The target was a DUF2173 family protein from an unclassified Guyparkeria, possibly a single domain of it.

Target sequence: MSDLKTLSSMPGTVAAFQFDEEGRFEDAVITDDVVIDRDTLDLLGHLCVANMAIGAMQARGWEGMSDVKGFYPVQGFTFVGLDWSAVSRGHQGVVLSNDKADFDAAYKALAG

Starting nanobody, numbered sequentially along the chain: EVQLVESGGGLVQAGGSLRLSCVASGISLINSGLAWYRQPPGNERDWVATIRDENTIYADSVKGRFTVSRDNAKNTLYLQMNSLEPEDTATYYCWDNEYDIWGQGTLVTVSS

Structure prediction before any mutation:
Amino acid sequence: MSDLKTLSSMPGTVAAFQFDEEGRFEDAVITDDVVIDRDTLDLLGHLCVANMAIGAMQARGWEGMSDVKGFYPVQGFTFVGLDWSAVSRGHQGVVLSNDKADFDAAYKALAG
Amino acid sequence: EVQLVESGGGLVQAGGSLRLSCVASGISLINSGLAWYRQPPGNERDWVATIRDENTIYADSVKGRFTVSRDNAKNTLYLQMNSLEPEDTATYYCWDNEYDIWGQGTLVTVSS
Repeated sequence: MSDLKTLSSMPGTVAAFQFDEEGRFEDAVITDDVVIDRDTLDLLGHLCVANMAIGAMQARGWEGMSDVKGFYPVQGFTFVGLDWSAVSRGHQGVVLSNDKADFDAAYKALAG
Repeated sequence: EVQLVESGGGLVQAGGSLRLSCVASGISLINSGLAWYRQPPGNERDWVATIRDENTIYADSVKGRFTVSRDNAKNTLYLQMNSLEPEDTATYYCWDNEYDIWGQGTLVTVSS
């Protein structure tokens, strides 16, 4: 896992956060608390766990049907909103401003 | 005026080493998130590493070969590059997160 303060220094980061296996909030560095707060990050942590579970099921299904390896295990995901986005890998994530985000850098930095 | 100026680039044979410097003027680098990026010829700018305080996150492609350090007394960020490969050929830029400013870059060419 990567240092949260260092993650929060990636381009466009408004929060770097960490959650447990069930998606519960554990810790964060929030650089703009007008945009996002801890209650919202807790909801986002639960969403991250749920999305990874759905992704894993789909990835296993694709491998089973196709006999092609490489879909599972799912490494992470990015969802892009209108103005704000989130990138998650493992038990960490970042919330990014779309104006300034470098999605590739954020994804790579979460690999830790 | 606020500036970042990179230096130390040059031609080096594969397996060699170089140390790049990024000197700041008009700002203090202490407590800033700082990064190295590189732009290979004809390609997009790639994230290399980000440092905040004493913690650094590296891209997988450079982990174990590159080391970022900072000398706060000299207001300078360093990139020590070891075991250089031709794929490391690029213009290297430093970036300051607090001010969202870039240096002009320094060219590193690694010959096979």

All structures here were modelled, and every effect on binding is a prediction, not a measurement.

The first mutant carried T50->N in the nanobody's CDR2, and it came out far behind the starting design, our reference, in the prediction. T50 had rested against the target's T6, S9 and M10, whereas the mutant could not be placed reliably. A polar amide may be a poor match for the greasy side chain of M10.

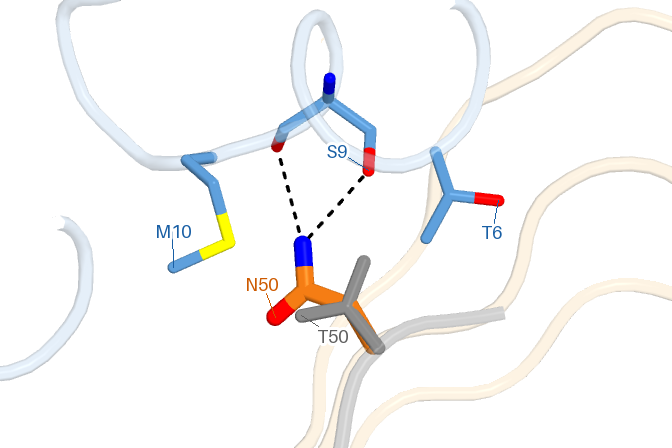
T50->N beside target T6, S9 and M10, with the old side chain gray, the new one orange and target residues blue. The close-ups each come from a single predicted structure, whose polar contacts are dashed; the discussion ignores those that don't recur across predictions.

With D100->Y in CDR3, predicted affinity was much lower. The aspartate had made no consistent contact with the target, and the tyrosine mutant had no dependable binding pose. The contacts leave this loss unexplained.

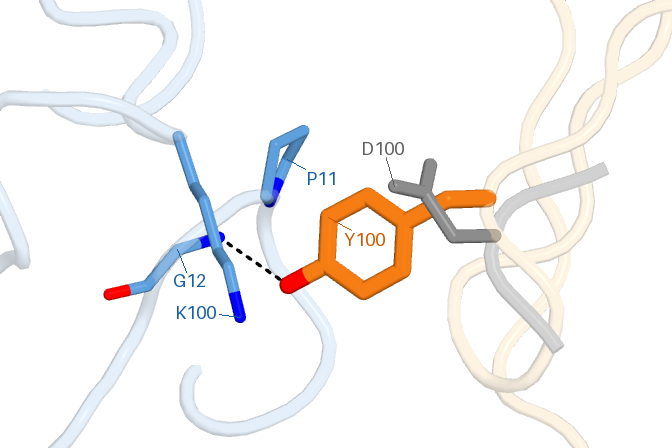
D100->Y with target P11, G12 and K100.

N55->G, in CDR2, was expected to reduce affinity sharply. The asparagine had leaned on D3 in a target loop, and without it the complex was uncertain. Glycine removes the side chain and loosens the backbone, and either could have mattered.

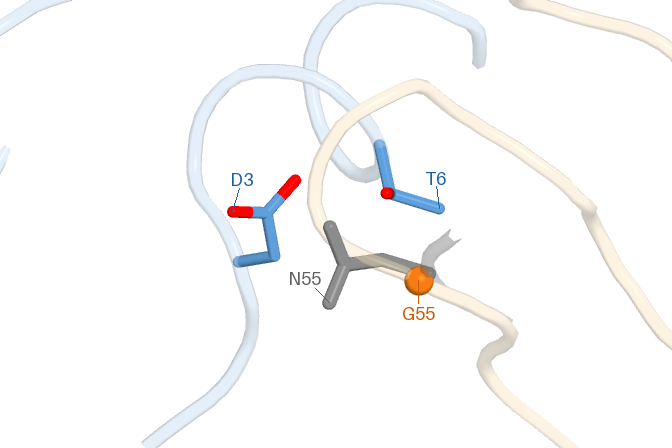
N55->G, laid onto the earlier design's pose, with target D3 and T6.

The CDR2 edit R52->A ranked far lower than the reference. The arginine had lain along the target's helical K5 and T6 and hydrogen-bonded to S9. Alanine still touched K5 and T6, but the bond was gone, as was the contact between the nanobody's T50 and target S9. Arginine's positive charge had sat close to that of K5, yet its hold on S9 apparently outweighed any repulsion.

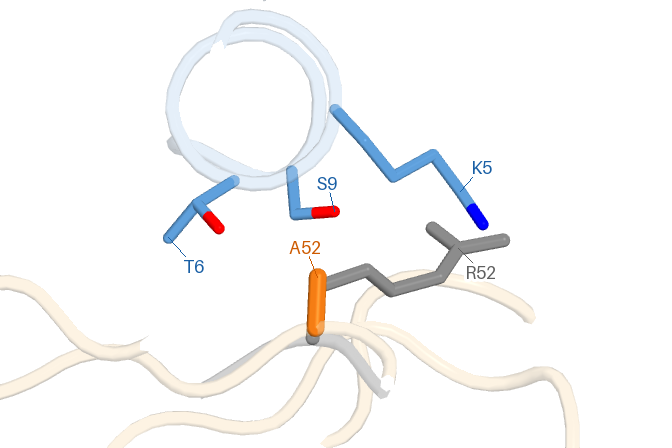
R52->A with target K5, T6 and S9.

Predicted binding was greatly reduced by R52->S. Like alanine, serine kept the contacts with target K5 and T6, while both the hydrogen bond and T50's contact with S9 disappeared. Serine can donate a hydrogen bond, but it was probably too short to make this one.

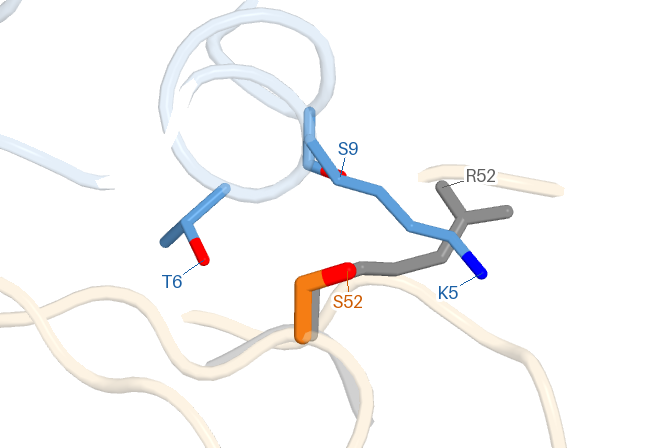
R52->S with target K5, T6 and S9.

R52->T came out well behind in the prediction. No trustworthy pose emerged, so its contacts could not be read. Threonine, too, lacks the reach that presumably let arginine bond to target S9.

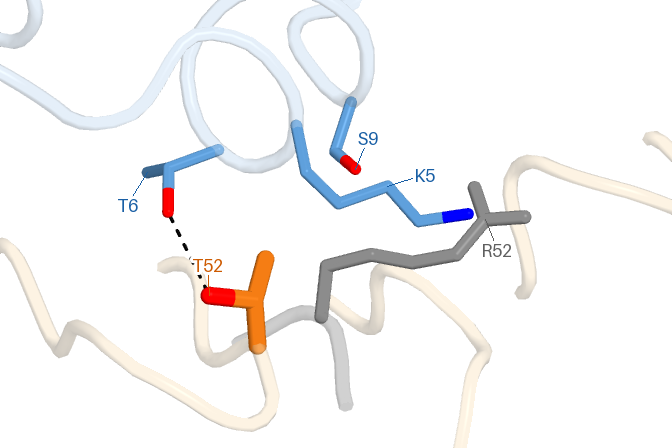
R52->T with target K5, T6 and S9.

For N55->H, predicted affinity was far lower. Where asparagine had met target D3, the histidine mutant gave no settled arrangement. Taken with glycine, this suggested that the position depends on asparagine's particular size or hydrogen bonding.

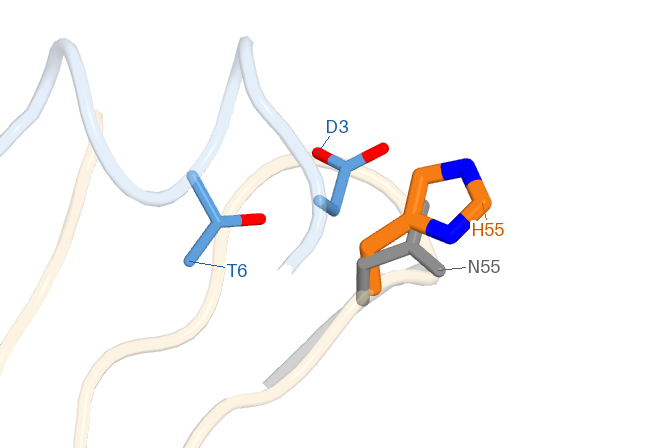
N55->H with target D3 and T6.

In CDR3, N97->T ranked lower than the reference. Asparagine had packed against target S9, and threonine instead hydrogen-bonded to that residue's backbone. Meanwhile the nanobody's T50 lost touch with S9. The new bond seemingly did not pay for the looser fit around the serine.

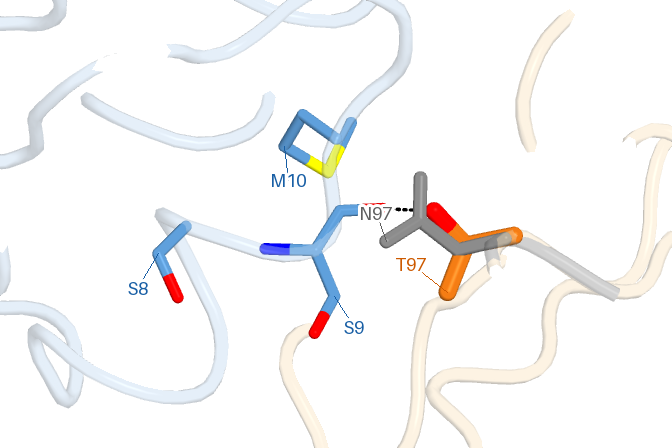
N97->T with target S8, S9 and M10.

The CDR2 edit I57->V left predicted binding much reduced. Isoleucine had nestled among the target's S2, T6, L7 and A109, bridging segments from both ends of the chain. Valine is only one carbon smaller, yet the mutant could not be docked with confidence. That carbon may have been needed to fill the largely nonpolar space between the helices.

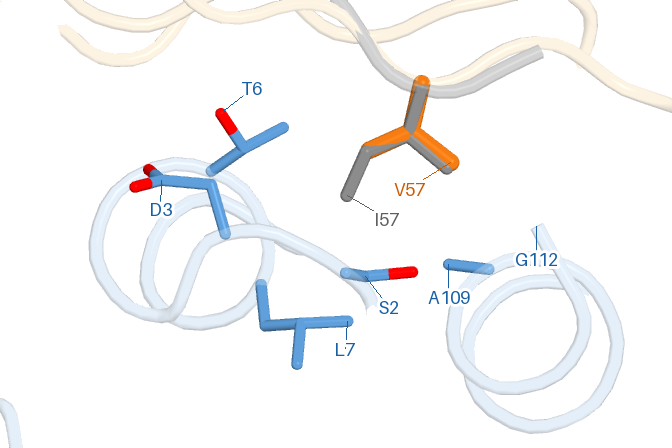
I57->V with target S2, D3, T6, L7, A109 and G112.

T50->M came out ahead in the prediction and became the new reference. Methionine touched the same target residues as threonine had: T6, S9 and M10. The gain therefore probably lay in the quality of the fit, with a flexible, nonpolar side chain settling against M10. That reading also agreed with the poor showing of the polar asparagine here.

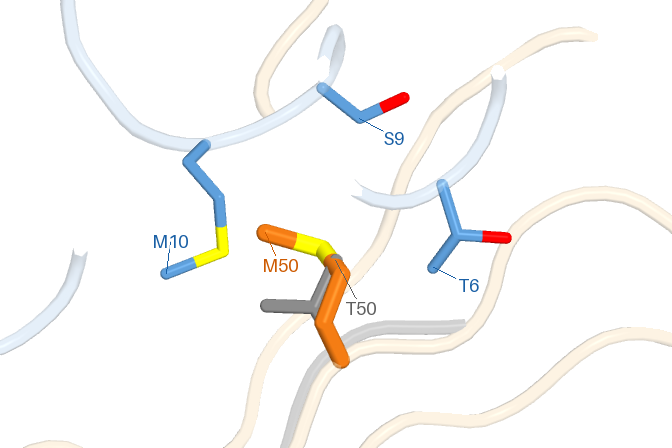
T50->M with target T6, S9 and M10.

R52->S, now made alongside M50, ranked far below the new reference. Arginine had still been supplying its hydrogen bond to target S9, and the serine mutant had no reliable pose. Methionine nearby evidently could not make up for the missing arginine.

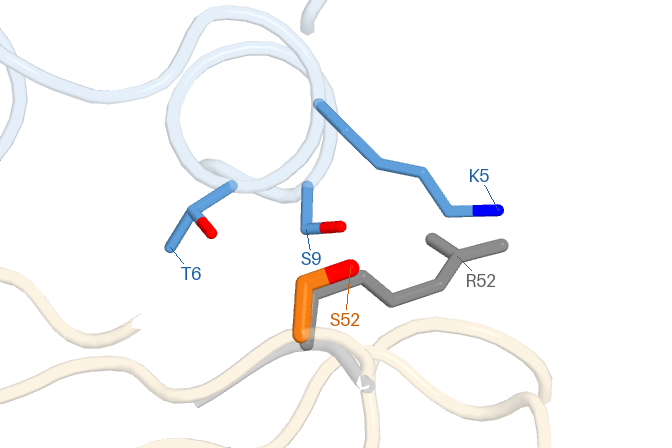
R52->S with target K5, T6 and S9.

R52->V was expected to reduce affinity substantially. Valine stayed in contact with target K5 and T6, but its side chain cannot hydrogen-bond to S9, and the nanobody's N97 also lost its packing against that serine. Once again, an edit at position 52 had disturbed a second contact with S9.

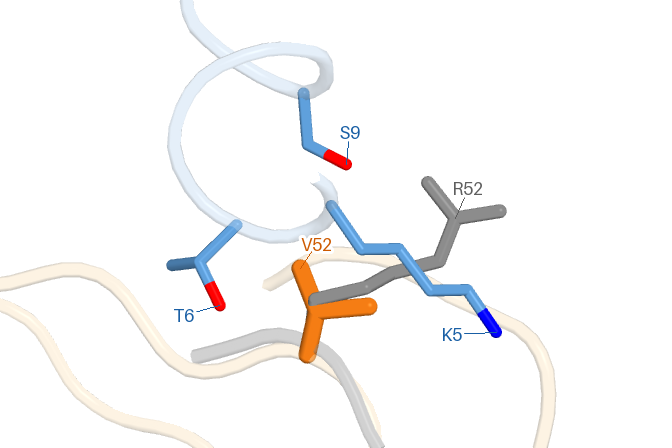
R52->V with target K5, T6 and S9.

With R52->L, predicted affinity fell far below that of the reference. Leucine preserved the packing on target K5 and T6, and no contact was lost elsewhere, but the hydrogen bond to S9 was absent. This was the clearest hint that bulk alone was insufficient and that arginine's polar tip mattered.

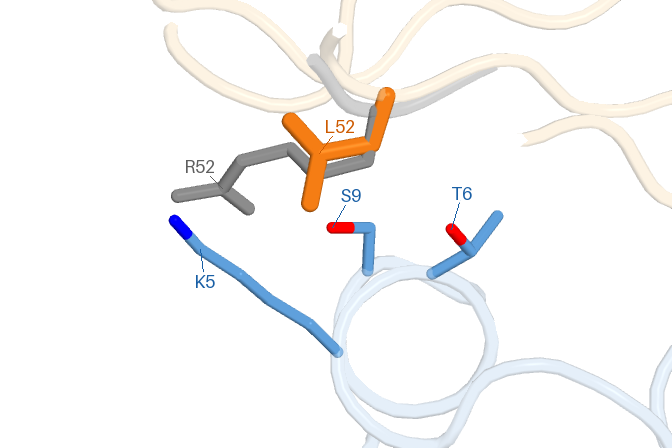
R52->L with target K5, T6 and S9.

Next door in CDR2, D53->Q came out far behind in the prediction. The aspartate had formed a salt bridge with target K5, and the glutamine mutant found no convincing pose. Glutamine is both neutral and longer, so either charge or size could have been responsible.

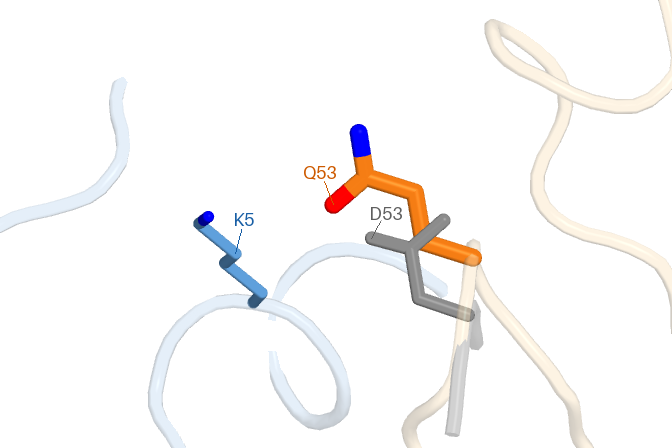
D53->Q with target K5.

D53->N ranked much lower. Asparagine nearly matches aspartate in shape but cannot form the salt bridge to target K5, and this complex was also uncertain. That pointed to the negative charge, which may additionally help the nanobody's R52 sit so close to the lysine.

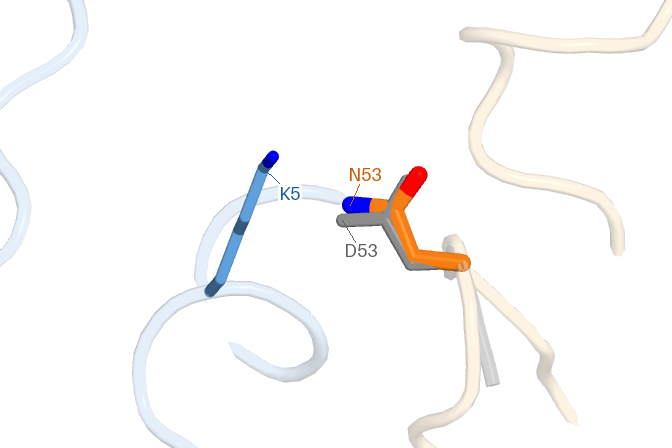
D53->N, laid onto the earlier design's pose, with target K5.

Predicted binding was improved by I51->E in CDR2, and this mutant became the reference, with M50 retained. Isoleucine had only grazed target T6, and glutamate did the same, so direct contacts did not explain the gain. An indirect effect on the loop's shape or local charge was possible, but remained conjecture.

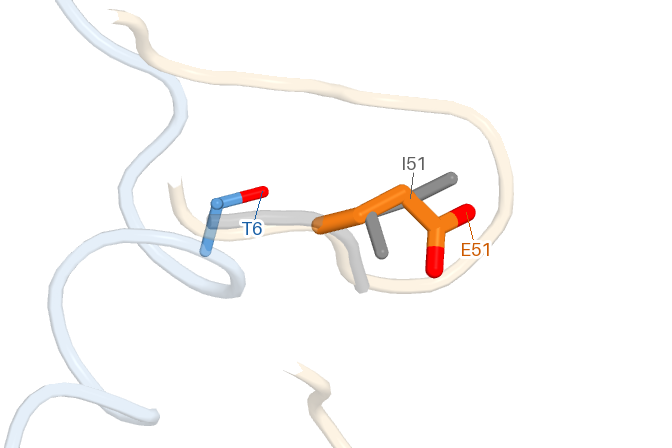
I51->E with target T6.

The best design overall thus combined T50->M and I51->E, and it ranked far higher than the starting nanobody, with a confidently modelled interface.

Final sequence: EVQLVESGGGLVQAGGSLRLSCVASGISLINSGLAWYRQPPGNERDWVAMERDENTIYADSVKGRFTVSRDNAKNTLYLQMNSLEPEDTATYYCWDNEYDIWGQGTLVTVSS

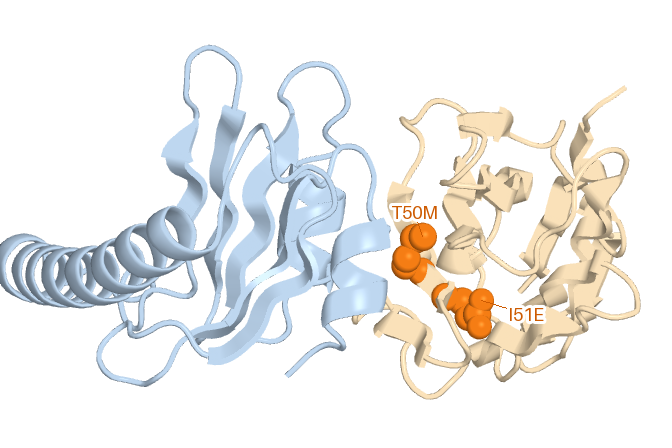
The whole final complex, with the target pale blue, the nanobody pale orange and side chains that differ from the start as orange spheres.

So what did this target want? The predictions favored a close fit of CDR2 against its N-terminal helix and the adjoining loops. That meant nonpolar methionine at nanobody position 50 against target M10, arginine at 52 to reach S9, a negative aspartate at 53 to pair with K5, asparagine at 55 against D3, and isoleucine at 57 among S2, T6, L7 and A109. Glutamate was preferred at 51, for unclear reasons. In CDR3, asparagine was favored at 97, where in the final model it both packed on target S9 and bonded to its backbone.

Several unedited residues completed the modelled interface, though their importance was not tested. The nanobody's W95 lay on target P11. In the framework, W47 covered target M10, A105, K108 and A109, Y37 hydrogen-bonded to D102, and D46 formed a salt bridge with K108 despite the like charge of nearby D104.

The predictions argued against shortening R52, neutralizing D53, trimming I57, or placing asparagine at 50, glycine or histidine at 55, threonine at 97 or tyrosine at 100. Above all, they favored keeping the target's S9 well packed and its K5 paired with an acid.